# Reshaping a minibinder for a C1q domain-containing protein

A lone cysteine sits just past a pair of glycines, where a loop runs into a strand, in our target: a C1q domain-containing protein from Coprococcus.

The target sequence: MNNGAYNIAPSNSEFQGTDFSKKIFDNIGLVHNYDATNYKHTFTVPQDGIYLIHAYMNFQQGVAKQLSLYAKLERNNVEQSRQSKLIGPYNGADFMFLNEINAGDKIRFTVLQNSGSVIQVSGGCRLNIIRMGK

The starting design, a 68-residue minibinder: DEEDEEEALRELRFLLRRLRTKDATARERARTLARFFERSRHDEHIKERVFRLLQDGGFDFYFVEEDD

Structure prediction before any mutation:
């Protein structure tokens, strides 16, 4: 796939590789924004709450020696917290992010990898978010 | 099989109630919930049942599937 939104930069470059664009259902009201200059996808949360975030990201098999996934919570463009998961040499993983989130906060998903080459996000990625409470 | 599915869905309902209370054990049970999301990637019946359970439990939620 030759889609810039899915490409991962060479070693030591952090990218958000997927836009999670095929929305099946949303009654939270998340707003997805894409900054094409920086290849940056964000999801803005409209209401305070406790959120459970599950993501599955899948990558081209067998090329990365180390691959780190991050889910980040940002407030006023400053990272407030992150969750991370090291996968490698693997093609995909699920991870979970449970946090208190304020209205206007942004969630981002990034990838850092050390293969020396651009690696591709494979199909089948998922993003599942549940607002657990106020 | 269908009996295993029904038991799994009952456990999901129980977990969702506990997660609403900020119970310390809710984090441990969140791993089981991720497994249900993972199964829903491959099984439309499970996906529909998870969807209904979330609605019946009064949760707000956001689901996205990327094209294969």
């Amino acid at each position: 796939m030759n889609n810039g939104a899915y490409n991962i930069a060479p070693s030591n470059s952090e990218f958000q590789g997927t836009d999670f664009s095929k929305k099946i259902f949303d009654n939270i009201g998340l707003v997805h924004n894409y900054d094409a200059t920086n290849y940056k996808h964000t999801f803005t949360v409209p209401q305070d709450g406790i959120y459970l975030i599950h993501a599955y990201m899948n990558f081209q098999q067998g090329v990365a020696k180390q691959l780190s996934l991050y889910a980040k919570l940002e407030r006023n463009n400053v990272e407030q917290s992150r969750q991370s998961k090291l996968i490698g040499p693997y093609n995909g993983a699920d991870f979970m992010f449970l946090n208190e989130i304020n209205a206007g906060d942004k969630i981002r998903f990034t990838v850092l990898q050390n293969s020396g080459s651009v690696i591709q996000v494979s199909g089948g990625c998922r993003l599942n978010i549940i607002r657990m409470g106020k | 099989d269908e009996e295993d599915e029904e038991e799994a869905l009952r456990e999901l309902r129980f977990l969702l109630r506990r997660l609403r209370t900020k119970d310390a054990t809710a984090r441990e049970r969140a791993r089981t919930l991720a497994r249900f999301f993972e199964r829903s990637r491959h099984d439309e019946h499970i996906k529909e049942r998870v969807f209904r359970l979330l609605q019946d439990g009064g949760f707000d939620f956001y689901f996205v599937e990327e094209d294969d």

Every structure here is computed, as is every verdict on whether a swap helps, harms or spares binding; nothing is measured. Each step modifies the running best, initially the starting design. Swapped residues always belong to the binder, and the partners they touch to the target.

## Step 1

Gln55 goes to Phe in helix 3, with Phe59 to Leu and Asp60 to Gly in the following loop. The starting design has no reliable placement, so their contacts are unknown.

The variant is predicted to perform worse than the running best and is dropped. It too lacks a dependable pose, leaving no contacts to explain why.

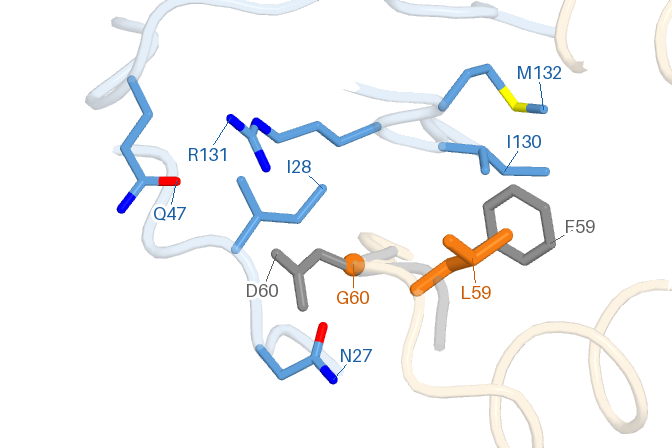
Asp60 to Gly and Phe59 to Leu near target Asn27, Ile130 and Met132, with old side chains gray, new ones orange and target residues blue. In every panel, a dashed line is a polar contact in that particular model; the description keeps to bonds found in a majority of the models.

## Step 2

Next come Ala34 to Leu in helix 2 and Val64 to Ile in the binder's strand, again without known partners.

With these swaps, binding would probably be compromised. Both add hydrophobic bulk, but no trustworthy pose emerges, and the starting design stays.

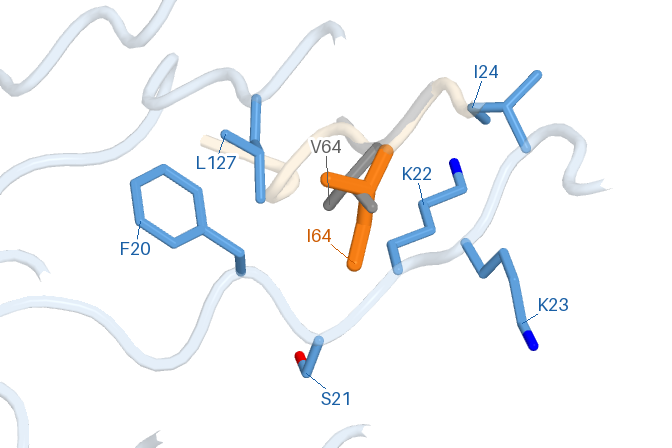
Val64 to Ile near target Phe20, Lys23 and Leu127.

## Step 3

Leu16 goes to Phe in helix 1, Glu38 to Asp in helix 2, and Phe61 to Ile in the strand. None has established contacts.

Predicted affinity after these swaps is reduced. Placement remains uncertain, so the cause is unclear and the variant is discarded.

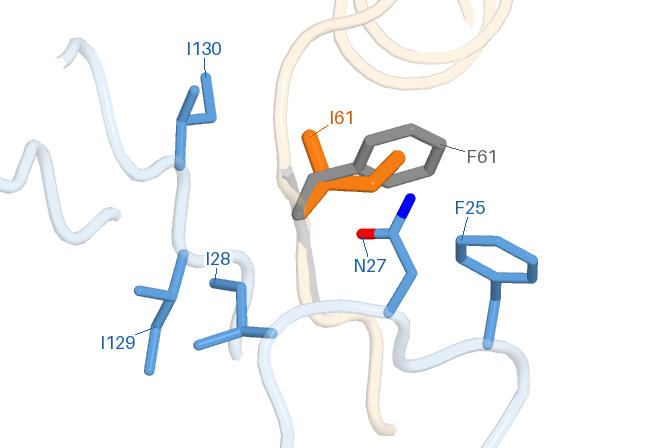
Phe61 to Ile near target Phe25, Asn27 and Ile130.

## Step 4

Leu54 to Glu puts a charge on helix 3, alongside Phe61 to Tyr and Val64 to Leu. The original partners are still unknown.

This makes for a worse binder in the model. No credible interface appears to explain it, and we keep the starting design.

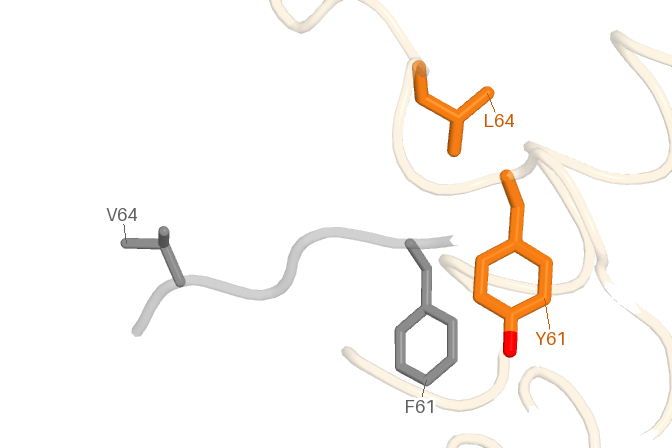
Phe61 to Tyr and Val64 to Leu, with the old binder laid onto the new pose and no target residue close enough to draw.

## Step 5

Ala34 to Leu returns, with Phe63 to Glu in the strand and Glu66 to Ser just beyond it, all without known contacts.

If the binder takes these on, its engagement will likely be greatly enhanced. This becomes the running best, with a convincing pose.

Leu34 rests against target Leu52 and Leu98. Glu63 pairs its backbone with Ile24 and Phe25, while Ser66 hydrogen-bonds to the backbone of Gly124 and Cys125. Removing an acid beside Asp19 may also help. Leu34 did not suffice in step 2, but no swap can be credited alone.

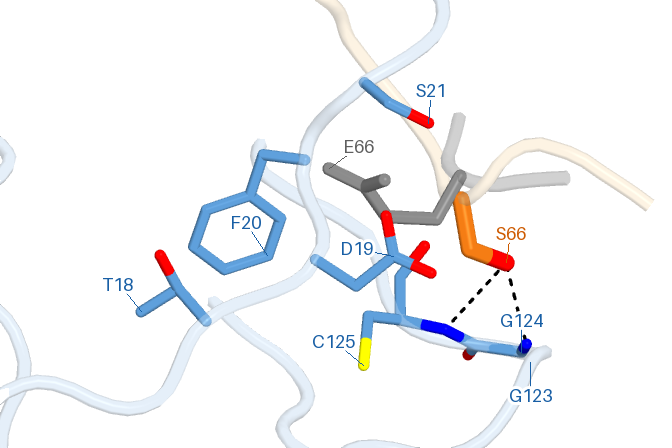
Glu66 to Ser near target Asp19, Gly124 and Cys125.

## Step 6

The swaps are Asp60 to Glu, Val64 to Pro and Glu65 to Lys. Asp60 hydrogen-bonds to target Asn27, Val64 pairs its backbone with Leu127, and Glu65 forms a salt bridge with Lys22.

The set is worth a look because it sharply impairs predicted binding, and it is dropped.

The pose becomes unreliable. Proline lacks the backbone NH used in strand pairing, making it the likeliest culprit, though Lys65 could also repel Lys22.

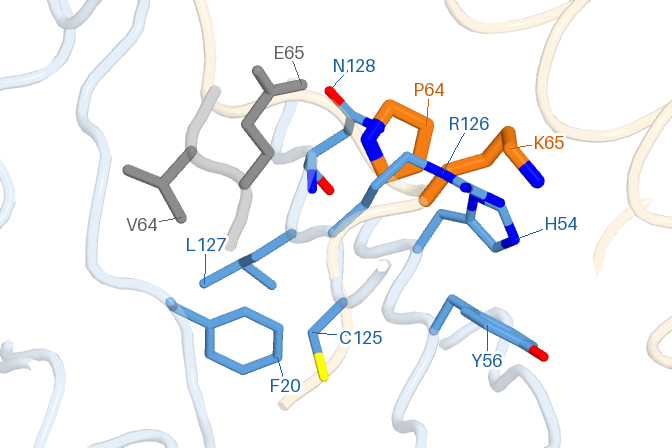
Glu65 to Lys and Val64 to Pro, laid onto the earlier pose, near target Phe20, Arg126 and Leu127.

## Step 7

Helix 3 takes Lys47 to Arg, Leu54 to Asp and Gln55 to Ser. Lys47 bridges to target Asp94 and touches Met96, Leu54 leans on Ile130, and Gln55 grazes Asn128 and Ile130.

The variant performs worse in the prediction and is set aside.

The pose shifts, and none of the new residues holds a lasting contact. Aspartate plausibly suits hydrophobic Ile130 poorly, but the swaps cannot be separated.

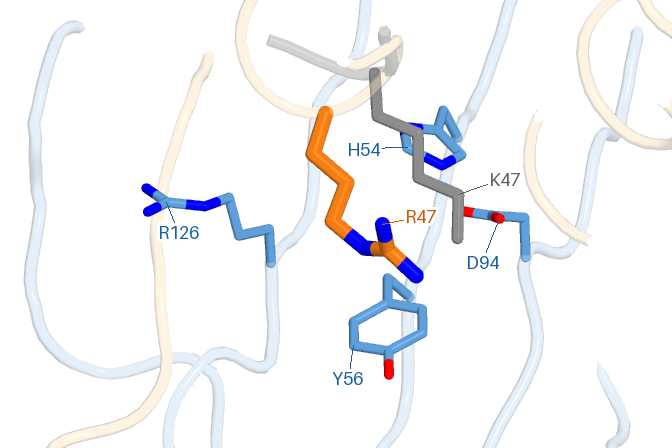
Lys47 to Arg, with the old binder laid onto the new pose, near target His54, Tyr56 and Asp94.

## Step 8

Leu12 goes to Asn, Glu38 to Gln and Phe51 to Leu. Leu12 has no stable partner, Glu38 touches target Met96, and Phe51 lies across a patch including Leu52, His54, Met96 and Ile130.

Binding would probably be severely compromised, so the running best stands.

No dependable pose survives. Leucine may be too small to replace that ring, although Asn12 could also destabilize the binder's fold.

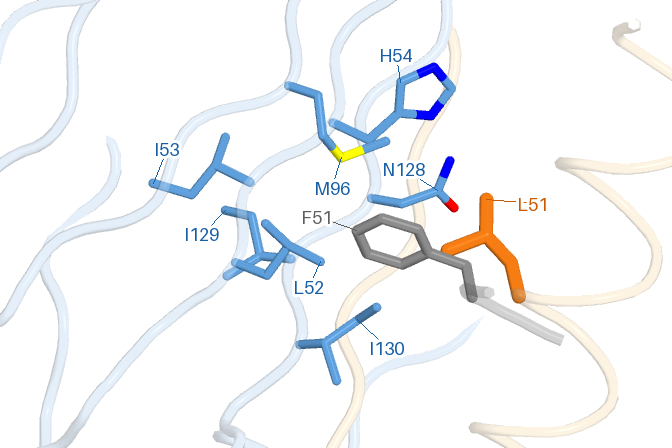
Phe51 to Leu near target Leu52, His54, Met96 and Ile130.

## Step 9

Here we have Ala30 to Gly, Phe61 to His and Val64 to Ile. Ala30 makes no persistent contact, Phe61 touches target Phe25 and Ile130, and Val64 sits among Phe20, Lys22, Lys23 and Leu127.

Computed affinity is improved, and all three carry forward.

His61 keeps the ring's packing and adds a hydrogen bond to Asn128. Ile64 additionally reaches Ser21 and Phe43, and Gly30 brushes Leu98 and Met132. A closer fit seems likely, though Ile64 brought no rescue in step 2, which lacked a reliable pose.

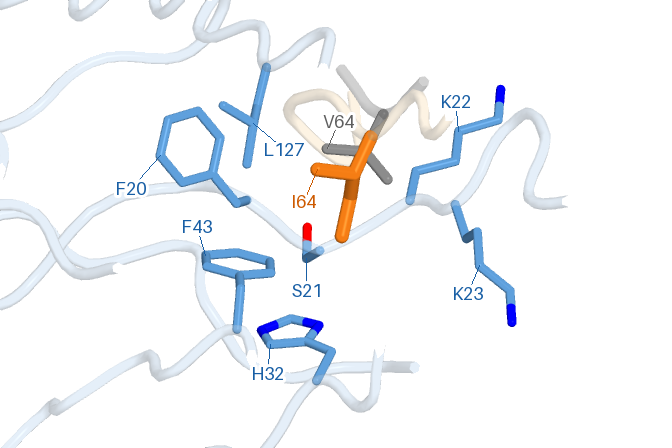
Val64 to Ile near target Phe20, Phe43 and Leu127.

## Step 10

Glu44 goes to Leu, Gln55 to Arg and Glu65 to Leu. Glu44 lies near the like-charged target Asp94, Gln55 touches Phe25, and Glu65 pairs its backbone with Ser21 and Lys22.

These make for a better predicted binder, the new running best.

Leu44 settles against Tyr56 and Arg126, Arg55 still meets Phe25, and Leu65 keeps the backbone pairing. Trading repulsion for packing at position 44 may explain the gain.

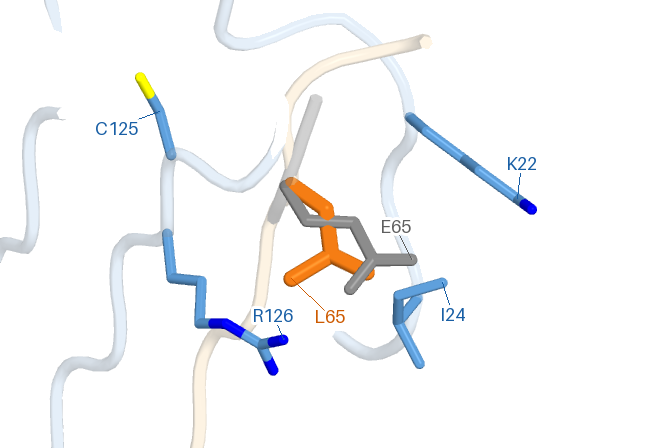
Glu65 to Leu near target Lys22, Ile24 and Arg126.

## Step 11

The swaps are Arg27 to Leu, Glu48 to Leu and Tyr62 to Val. Arg27 and Glu48 form salt bridges with target Glu100 and Arg126 respectively, while Tyr62 touches Lys23, Asp26, Leu30, Phe43 and Ile129.

Engagement will likely be impaired, so none is kept.

Both bridges disappear. Val62 retains backbone pairing with Ile129 but no longer reaches Lys23 or Phe43. Lost charge pairing or lost aromatic coverage could be responsible.

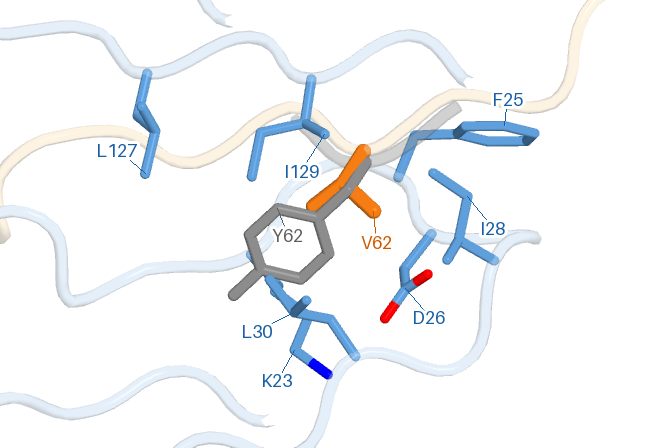
Tyr62 to Val near target Lys23, Asp26, Leu30 and Ile129.

## Step 12

Val50 goes to Leu and Leu65 to Ser. Val50 has no regular partner, while Leu65 rests on target Ile24 and Arg126.

The pair merits attention because it improves predicted binding, and it joins the running best.

Leu50 also stays off the target. Ser65 gives up Ile24 but preserves its backbone pairing, and binder Glu63 gains a salt bridge to Arg126. The smaller serine may make room for that bridge.

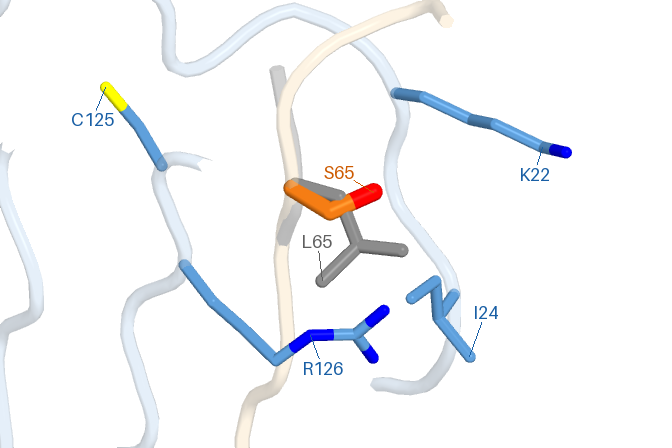
Leu65 to Ser near target Lys22, Ile24 and Arg126.

## Step 13

Arg29 goes to Met, Glu48 to Arg and Phe59 to Leu. Arg29 hydrogen-bonds to the backbone of target Met132, Glu48 bridges to Arg126, and Phe59 covers Ile130 and Met132.

The variant is predicted to perform on par with the running best, which stays.

Met29 and Leu59 preserve the packing, but the hydrogen bond goes and Arg48 faces a like charge. The Glu48 bridge thus looks dispensable, unless new packing elsewhere compensates.

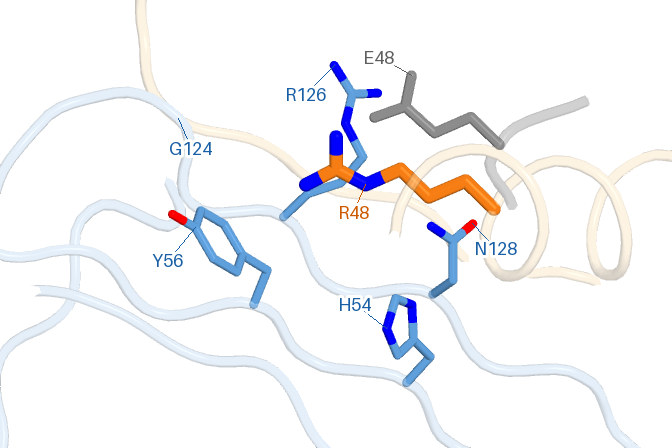
Glu48 to Arg near target Tyr56, Arg126 and Asn128.

## Step 14

Now Gly30 goes to Gln, Leu34 to Ile and Ser66 to Val. Gly30 skims target Leu98 and Met132, Leu34 touches Leu52 and Met96, and Ser66 hydrogen-bonds to Asp19, Gly124 and Cys125.

Binding would probably suffer badly, and the variant is dropped.

Gln30 meets Ile50 and Leu98, and Ile34 exchanges Met96 for Leu98. Val66, lacking a hydroxyl, holds only Cys125. That loss is a plausible cause, though the helix swaps may contribute.

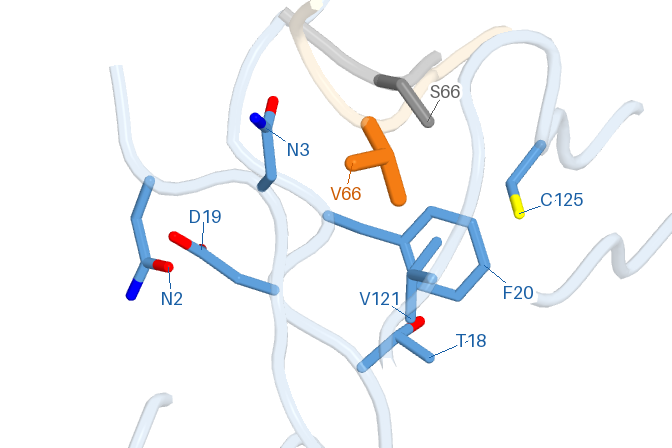
Ser66 to Val near target Asp19, Phe20 and Cys125.

## Step 15

Arg27 to Leu returns, with Leu44 to Ile. Arg27 bridges to target Glu100, and Leu44 lies against Tyr56.

Expected affinity is essentially unchanged, so the running best remains.

Ile44 keeps Tyr56, while Leu27 loses the bridge and only brushes Ile50 and Leu98. Together with step 13, this points toward Tyr62 as the costly loss in step 11, although losing both bridges at once could matter.

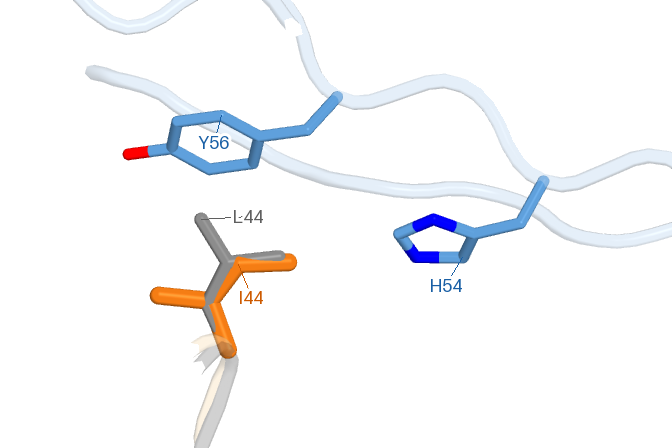
Leu44 to Ile near target His54 and Tyr56.

## Step 16

His61 goes to Trp and Ser66 to His. His61 contacts target Phe25, Asn27, Asn128 and Ile130, while Ser66 nestles against the loop residues Asp19 and Gly123 to Cys125.

The result is a worse binder by prediction, and neither swap stays.

Trp61 keeps its predecessor's contacts. His66, like Val66, loses the hydrogen bond to Gly124, suggesting that this spot prefers a small hydroxyl side chain.

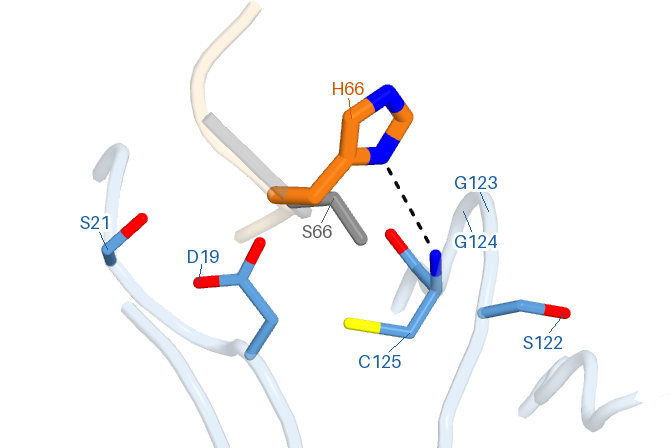
Ser66 to His near target Asp19, Gly124 and Cys125.

## Step 17

Glu63 goes to Tyr and Asp67 to His. Glu63 bridges to target Arg126, and the backbone of Asp67 hydrogen-bonds to Ser21.

Engagement will likely be preserved, and the running best is retained.

Tyr63 keeps the strand pairing and hydrogen-bonds to Arg126, perhaps substituting for the bridge. His67 adds a side-chain bond to Ser21 without evident benefit.

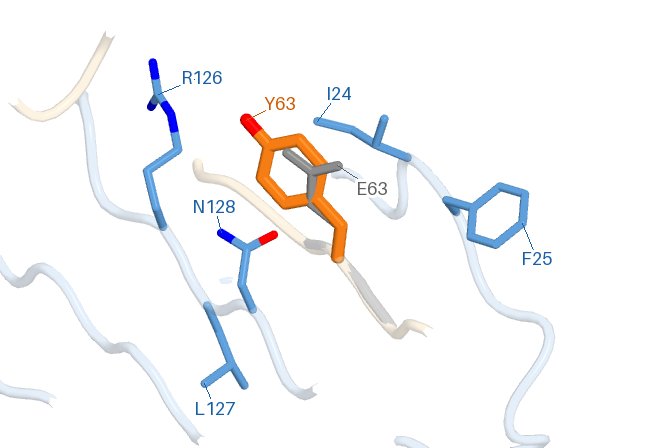
Glu63 to Tyr near target Ile24, Arg126 and Asn128.

## What this target wants

The best design overall comes from step 12 and carries the swaps of steps 5, 9, 10 and 12. It has a well-defined modelled interface and is predicted to bind far better than the start.

Its sequence: DEEDEEEALRELRFLLRRLRTKDATARERGRTLLRFFERSRHDLHIKERLFRLLRDGGFDHYEISSDD

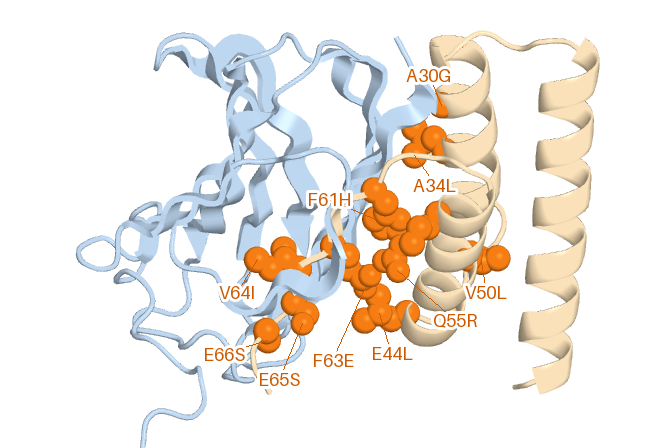
The whole final complex, with the target pale blue, the binder pale orange and side chains that differ from the start as orange spheres.

The predictions favor a binder segment, positions 60 to 66, that pairs its backbone with target Asp19 to Asn27 on one side and Cys125 to Arg131 on the other. Along it they favor rings at 61 and 62, isoleucine at 64, and serines at 65 and 66. Either glutamate or tyrosine at 63 can meet target Arg126.

On the helices, they favor hydrophobic cover: binder Leu34 and Phe37 over target Leu52 and Met96, Phe51 over His54 and Ile130, and leucine or isoleucine at 44 against Tyr56. The salt bridges from binder positions 27 and 48 each appear negotiable.

Since the swaps came in groups, the warnings are inferences. The predictions argue against proline in the strand, smaller side chains at 51 or 62, acids at 44 or 54, and a bulky or nonpolar residue at 66.